# Substitutions in a nanobody against a molybdopterin synthase sulfur carrier subunit

The surface covered by the nanobody comprised an exposed strand, adjoining loops and a helical stretch bearing hydrophobic and acidic side chains. It belonged to the molybdopterin synthase sulfur carrier subunit of an unclassified Phenylobacterium. All structures and binding effects were model predictions, and experiments might show otherwise.

Target sequence: MTTTACAPPRPAGLPSAALHVLFFGKVADQFGRSLHLVIPPQGCPLSAVKSALADLVDGGAQALSASGVRAAVAQELVLDDTAWVRPGQEVAFFSAFSGG

Starting nanobody: QVQLVESGGGLVQAGGSLRLSCAASGRDFRGYMMGWFRQAPGKEREIVGAISPNGVFEYYADSVRGRVTISRDYAQNTVYLQMNSLKPEDTAVYYCAAADYIRTEYGTRRAEWAYWGQGTQVTVSS

Predicted structure:
């Protein structure tokens, strides 16, 4: 799969089309509290976001897939990773329980 | 054998722009996430931005949002950081890095920032 030459044109000079990704609880230990992620203009599934973030830091894949980690898109809890996310939205990852 | 060599640093006035380059050699980096980090005096090294192997995803720290753009030239094996509207707080040594996707431990995928350049100084005067 070679999508580099087929990537959609980026909006000129305006990162406002990025996701704002927030991390709470234990996942923040790996990722920090927040970052901005530029995604395709048509959006992508949450699973693609998680894969991209997983590679950003050591242990990221394990942190995002740990038991009790949940996600919200546009302040609504999602049922699973097929939820569609779009540029400009907010995505939060957090641990619902800390019973270690 | 992998080498990452940064260039393009220097002294610039606040509000100005710089383009940093990172020339990679010793292998094809198309399968690697590439990133830019910085370390200001007395502070911990922090990520500035990163770009996925296929260029579909770009990551930016909140502190540089809207002022920097990461890009890569796959034919030249080079990664760029375009910095605009520079502020004195952007003064730091900037490092290019590559994350090794293919390092696995018995089928477990691990990403780590395994390759680093020597750094290039950016100084923003007021």
């Amino acid at each position: 799969m070679t999508t580099t030459a087929c990537a959609p044109p980026r909006p000129a000079g305006l990162p406002s089309a990025a996701l704002h990704v927030l991390f709470f609880g234990k996942v923040a230990d790996q990722f920090g509290r927040s970052l901005h992620l530029v995604i395709p203009p048509q959006g992508c599934p949450l699973s693609a976001v998680k894969s991209a973030l997983a590679d950003l830091v050591d242990g990221g894949a394990q942190a995002l897939s740990a038991s009790g980690v949940r996600a919200a898109v546009a302040q609504e809890l999602v049922l699973d990773d097929t939820a569609w996310v779009r540029p400009g939205q907010e995505v939060a990852f957090f641990s619902a329980f800390s019973g270690g | 054998q992998v080498q990452l060599v940064e260039s393009g640093g220097g002294l610039v006035q606040a509000g100005g722009s710089l383009r940093l380059s990172c020339a990679a050699s010793g292998r094809d980096f198309r399968g690697y996430m590439m990133g830019w980090f910085r370390q200001a005096p007395g502070k911990e090294r922090e990520i500035v931005g990163a770009i996925s192997p296929n260029g579909v995803f770009e990551y930016y720290a909140d502190s540089v949002r809207g002022r920097v753009t990461i890009s890569r030239d796959y034919a030249q094996n080079t990664v760029y950081l375009q910095m605009n509207s520079l502020k004195p707080e952007d003064t730091a040594v900037y490092y290019c890095a590559a994350a090794d996707y293919i390092r696995t431990e018995y089928g477990t995928r691990r990403a780590e920032w395994a390759y680093w350049g020597q750094g290039t100084q950016v100084t923003v005067s007021s």

Residues were numbered sequentially along each chain, without an antibody numbering scheme. Each candidate was compared with its parent, the best design up to that point.

## A111S

Binder Ala111, in CDR3, packed against target Asp55. With serine there, the complex was predicted to form more readily, and this candidate became the parent. Ser111 kept the packing and added a hydrogen bond to the Asp55 backbone, which probably explained the gain.

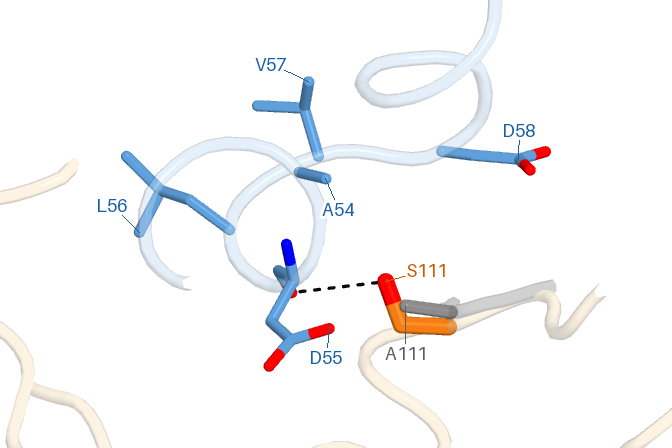
A111S is shown near target Asp55 and Leu56, with the old side chain gray, the new one orange and target residues blue. Here and below, any dashes link polar atoms that lie close in one sampled model; the text goes by what most predictions agree on, which may be fewer bonds.

## F57V and Y59R

In CDR2, Phe57 lay against target Leu37, Ile39, Pro40, Cys44, Ala48 and Ala52. Binder Tyr59 touched target Leu37, Ala52, Leu53 and Leu56, and hydrogen-bonded to the Ala52 backbone. After both substitutions, the complex was expected to be far less stable. No reliable pose emerged, plausibly because a small side chain and a charged one suited this hydrophobic surface poorly.

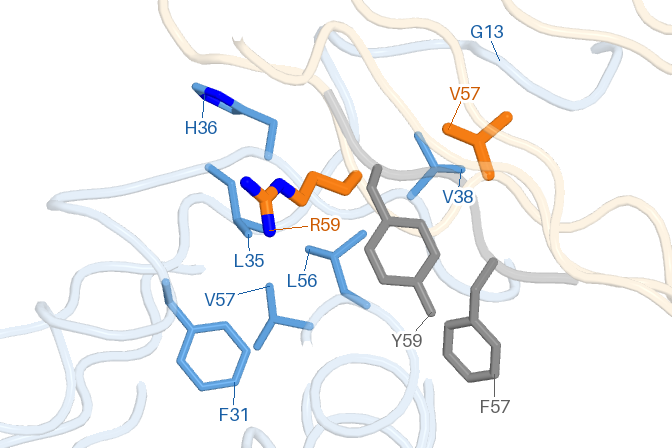
F57V and Y59R are laid onto the parent's pose near target Leu35, Val38 and Leu56.

## A50V and F57W

CDR2 residue Ala50 grazed target Leu56, while binder Phe57 occupied the patch between target Leu37 and Ala52. Enlarging both sharply lowered predicted affinity. The candidate could not be placed with confidence; crowding was a possible cause, at either position.

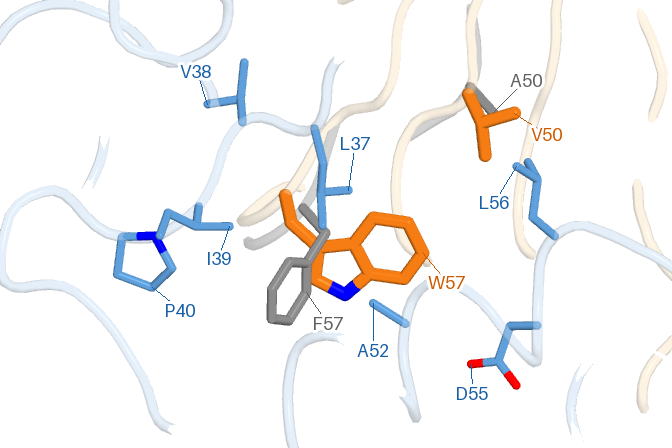
A50V and F57W are overlaid on the parent's pose beside target Leu37, Ala52 and Leu56.

## E58I

Glu58, in CDR2, packed against target Val38 and shared a backbone hydrogen bond with it. Predicted binding after E58I was much weaker, with no dependable pose. Isoleucine could still offer the same backbone bond, so the lost charge may have mattered: in the starting design, Glu58 had formed a salt bridge with target Arg10.

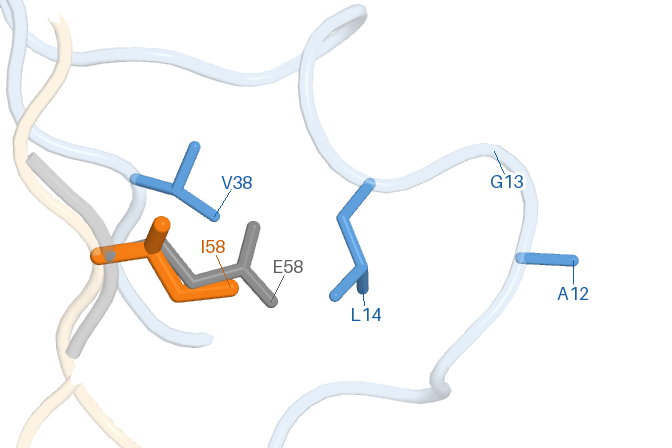
E58I is shown with target Leu14 and Val38.

## V56L and E58T

Binder Val56, in CDR2, rested on target Pro40, and binder Glu58 paired with target Val38. With leucine and threonine in their places, the complex was predicted to form far less readily. Its geometry remained uncertain. The loop had again lost its acid, although a contribution from leucine could not be excluded.

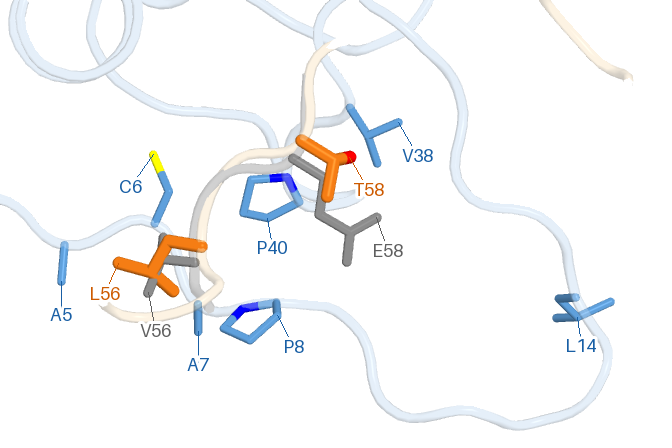
V56L and E58T are shown near target Pro8, Val38 and Pro40.

## V56I

This candidate altered only binder Val56, the neighbor of target Pro40. The modelled complex was about as stable as before, and the parent was retained. Ile56 still met Pro40, while binder Tyr101 lost its packing on target Asp55. The extra methylene apparently offered little.

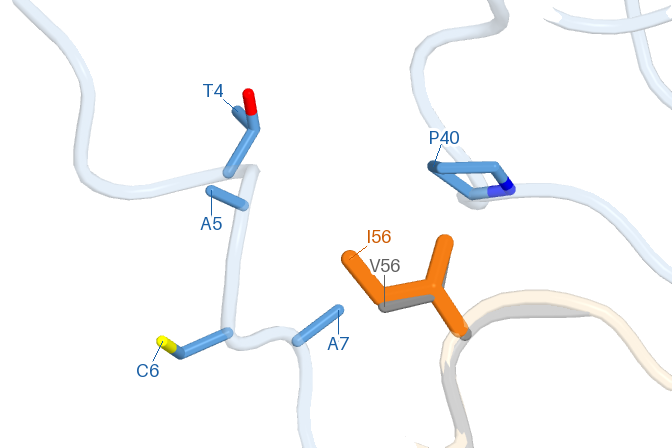
V56I is shown beside target Pro40 and Cys6.

## A50G and Y101S

Binder Ala50 only brushed target Leu56, whereas CDR3 residue Tyr101 lay against target Asp55. Shortening both lowered predicted affinity. Gly50 made no lasting contact and Ser101 scarcely reached Asp55. Either the lost ring or glycine's flexibility could have been responsible.

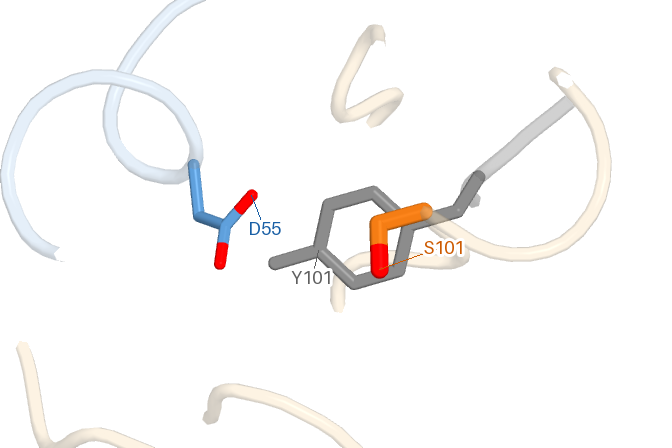
Y101S is shown with target Asp55.

## F57V and Y101F

Binder Phe57 covered the hydrophobic patch around target Ile39, and binder Tyr101 packed on target Asp55. Computed binding after these substitutions was much weaker, and no credible pose was found. Valine probably underfilled the patch, but the loss of the tyrosine hydroxyl was not tested separately.

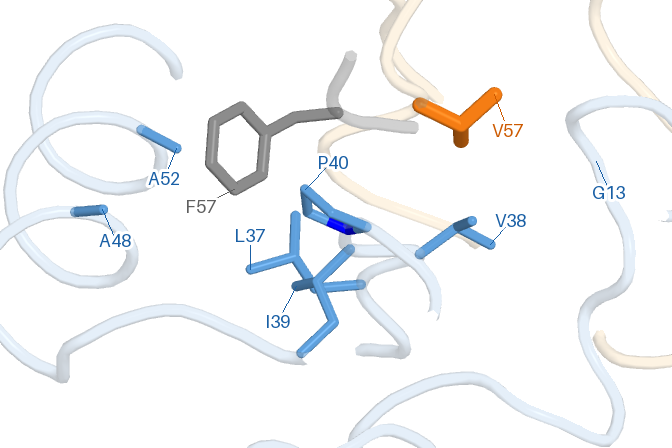
F57V is laid onto the parent's pose among target Leu37, Ile39, Pro40 and Ala52.

## Y59R

Binder Tyr59 sat among target Leu37, Ala52, Leu53 and Leu56. With arginine as the sole change, the complex was expected to form far less readily. No pose was well supported. Y59R was thus damaging by itself, presumably because it brought a charge into nonpolar surroundings.

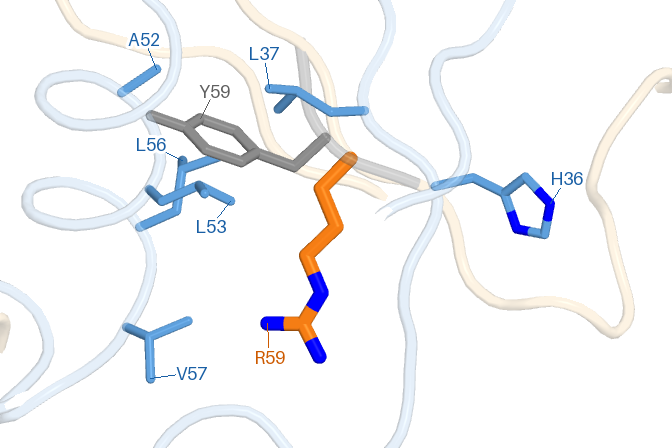
Y59R is shown with target Leu37, Ala52, Leu53 and Leu56.

## W113Y

Trp113, in CDR3, hydrogen-bonded to the backbone of target Leu56. Given tyrosine instead, the complex was predicted to be much less stable, and its arrangement was unresolved. Tyrosine may have misplaced the hydrogen-bond donor or supported the loop less well than the larger indole.

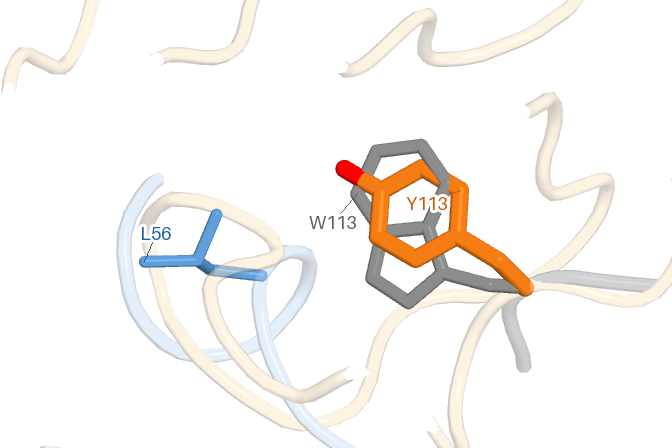
W113Y is overlaid on the parent's pose next to target Leu56.

## E105K and Y106R

Neither Glu105 nor Tyr106, both in CDR3, touched the target consistently. Replacing them with basic residues raised predicted affinity, and both substitutions were carried forward. The new side chains also lacked steady contacts, leaving the gain unexplained by direct interactions. A more positive loop may have complemented target Asp55 and Asp58 from a distance.

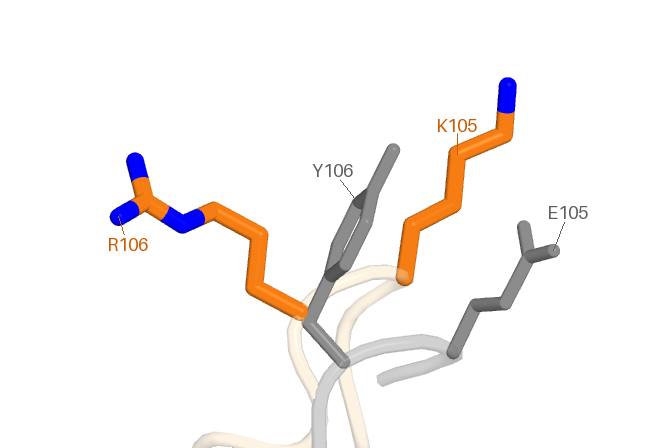
E105K and Y106R are shown, with no target residue close enough to be drawn.

## R109F and R110Y

CDR3 residues Arg109 and Arg110 formed salt bridges with target Asp55 and Asp58, respectively. Modelled binding after their replacement was far weaker. No trustworthy pose remained, probably because neutral rings could not replace the charge pairing.

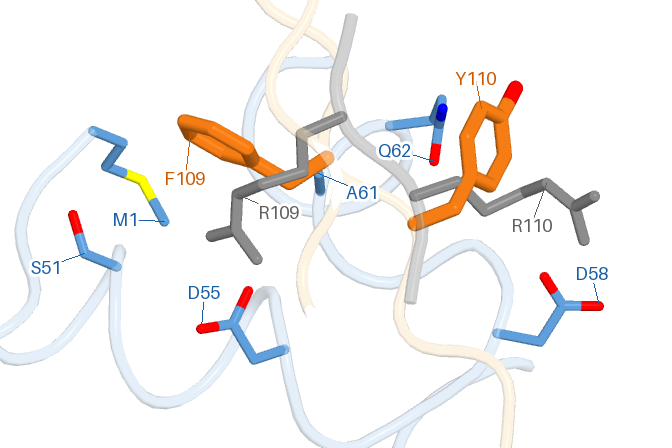
R109F and R110Y are laid onto the parent's pose near target Asp55 and Asp58.

## E58I on the more basic parent

Binder Glu58 still packed and paired with target Val38 in the parent carrying Lys105 and Arg106. With isoleucine there, the complex was predicted to form much less readily. Once more no convincing pose appeared, suggesting that the CDR3 changes could not offset removal of the CDR2 acid.

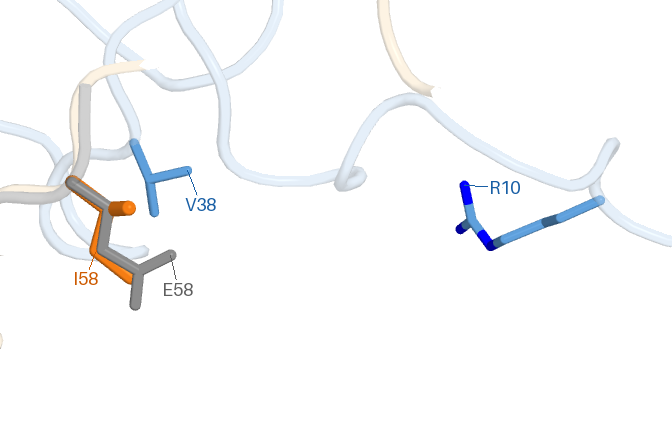
E58I is shown with target Arg10 and Val38.

## V56D and E58I

Binder Val56 contacted target Pro40, and binder Glu58 contacted target Val38. With both substitutions, the complex was expected to be more stable, and this candidate became the parent. Asp56 and Ile58 preserved those contacts, including the backbone bond. Binder Phe57 gained target Val49, while binder Tyr59 lost target Leu37 and Ala52.

Since E58I alone had been harmful in the same parent, V56D evidently compensated for it. Aspartate may have restored negative charge near target Arg10, freeing position 58 for hydrophobic packing, although no such salt bridge was seen.

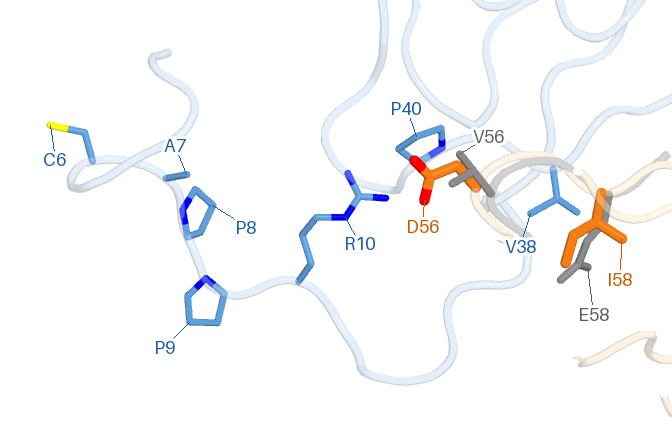
V56D and E58I are shown near target Arg10, Val38 and Pro40.

## Y59A and S111V

Binder Tyr59 now packed against target Leu35 and Leu56, and binder Ser111 bonded to the backbone of target Asp55. Together, the substitutions greatly lowered predicted affinity. Ala59 retained only Leu56, and Val111 touched Asp55 without the hydrogen bond. Binder Phe57 also lost target Val49. These losses seemingly outweighed a new backbone bond between binder Tyr60 and target His36.

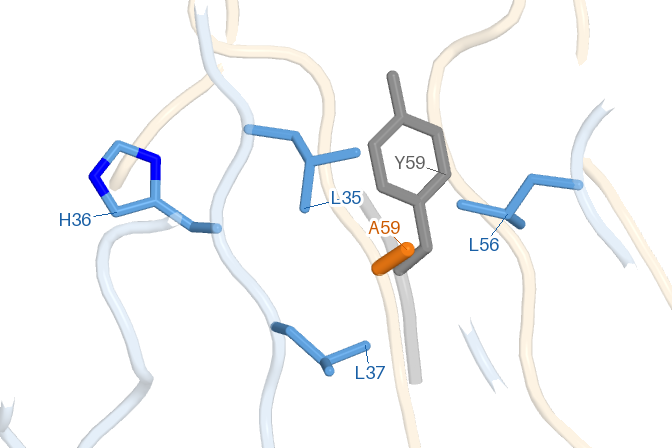
Y59A is shown with target Leu35, Leu37 and Leu56.

## Y59F

This substitution removed only the hydroxyl of binder Tyr59, which lay against target Leu35 and Leu56. Predicted binding was weaker. Yet Phe59 reached target Leu37, Ala52, Leu53 and Leu56, and binder Tyr60 and Asp62 gained hydrogen bonds around target His36. Binder Phe57 lost target Val49, but the contacts did not clearly explain the decline.

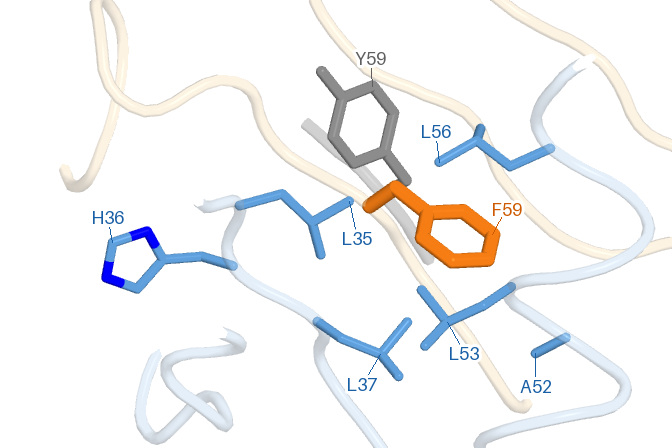
Y59F is shown among target Leu35, Leu37, Ala52 and Leu56.

## T108L and R109S

In CDR3, Thr108 lightly touched target Gln62, and Arg109 formed a salt bridge with target Asp55. With both replaced, the complex was predicted to form less readily. The pose shifted: Leu108 packed on Asp55, Ser109 only skimmed target Asp58, and binder Ser111 lost its hydrogen bond. Nonpolar packing was probably a poor exchange for these polar interactions.

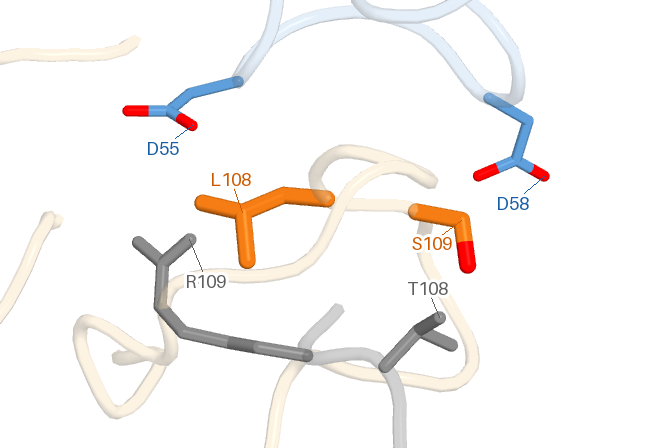
T108L and R109S are shown near target Asp55 and Asp58, with the parent laid onto the new pose.

## The final design and the target's preferences

The best design combined V56D, E58I, E105K, Y106R and A111S. It was predicted to bind far better than the starting nanobody, with moderate confidence in the interface.

Final sequence: QVQLVESGGGLVQAGGSLRLSCAASGRDFRGYMMGWFRQAPGKEREIVGAISPNGDFIYYADSVRGRVTISRDYAQNTVYLQMNSLKPEDTAVYYCAAADYIRTKRGTRRSEWAYWGQGTQVTVSS

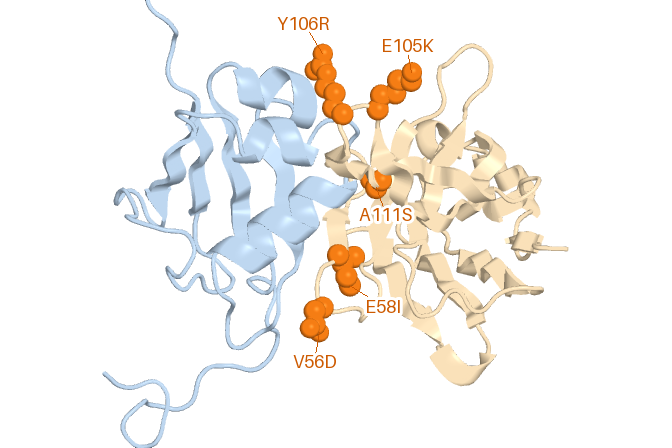
The final complex is shown with the target pale blue, the binder pale orange and the substituted side chains as orange spheres.

On the target's hydrophobic surface, the predictions favored binder Phe57 and Tyr59, flanking a backbone pairing between position 58 and target Val38. They also favored an acid in CDR2, with Ile58 succeeding only alongside Asp56. Around target Asp55 and Asp58, they favored binder Arg109 and Arg110 for charge pairing, a small hydrogen-bond donor at 111, and a basic pair at 105 and 106. Binder Trp113 was best retained, as was Tyr101, on less direct evidence.

The predictions disfavored replacing Tyr59, even with phenylalanine, and leaving both 56 and 58 uncharged. Resizing Phe57 and removing the salt-bridging arginines also appeared unfavorable, although those changes were tested only in combinations.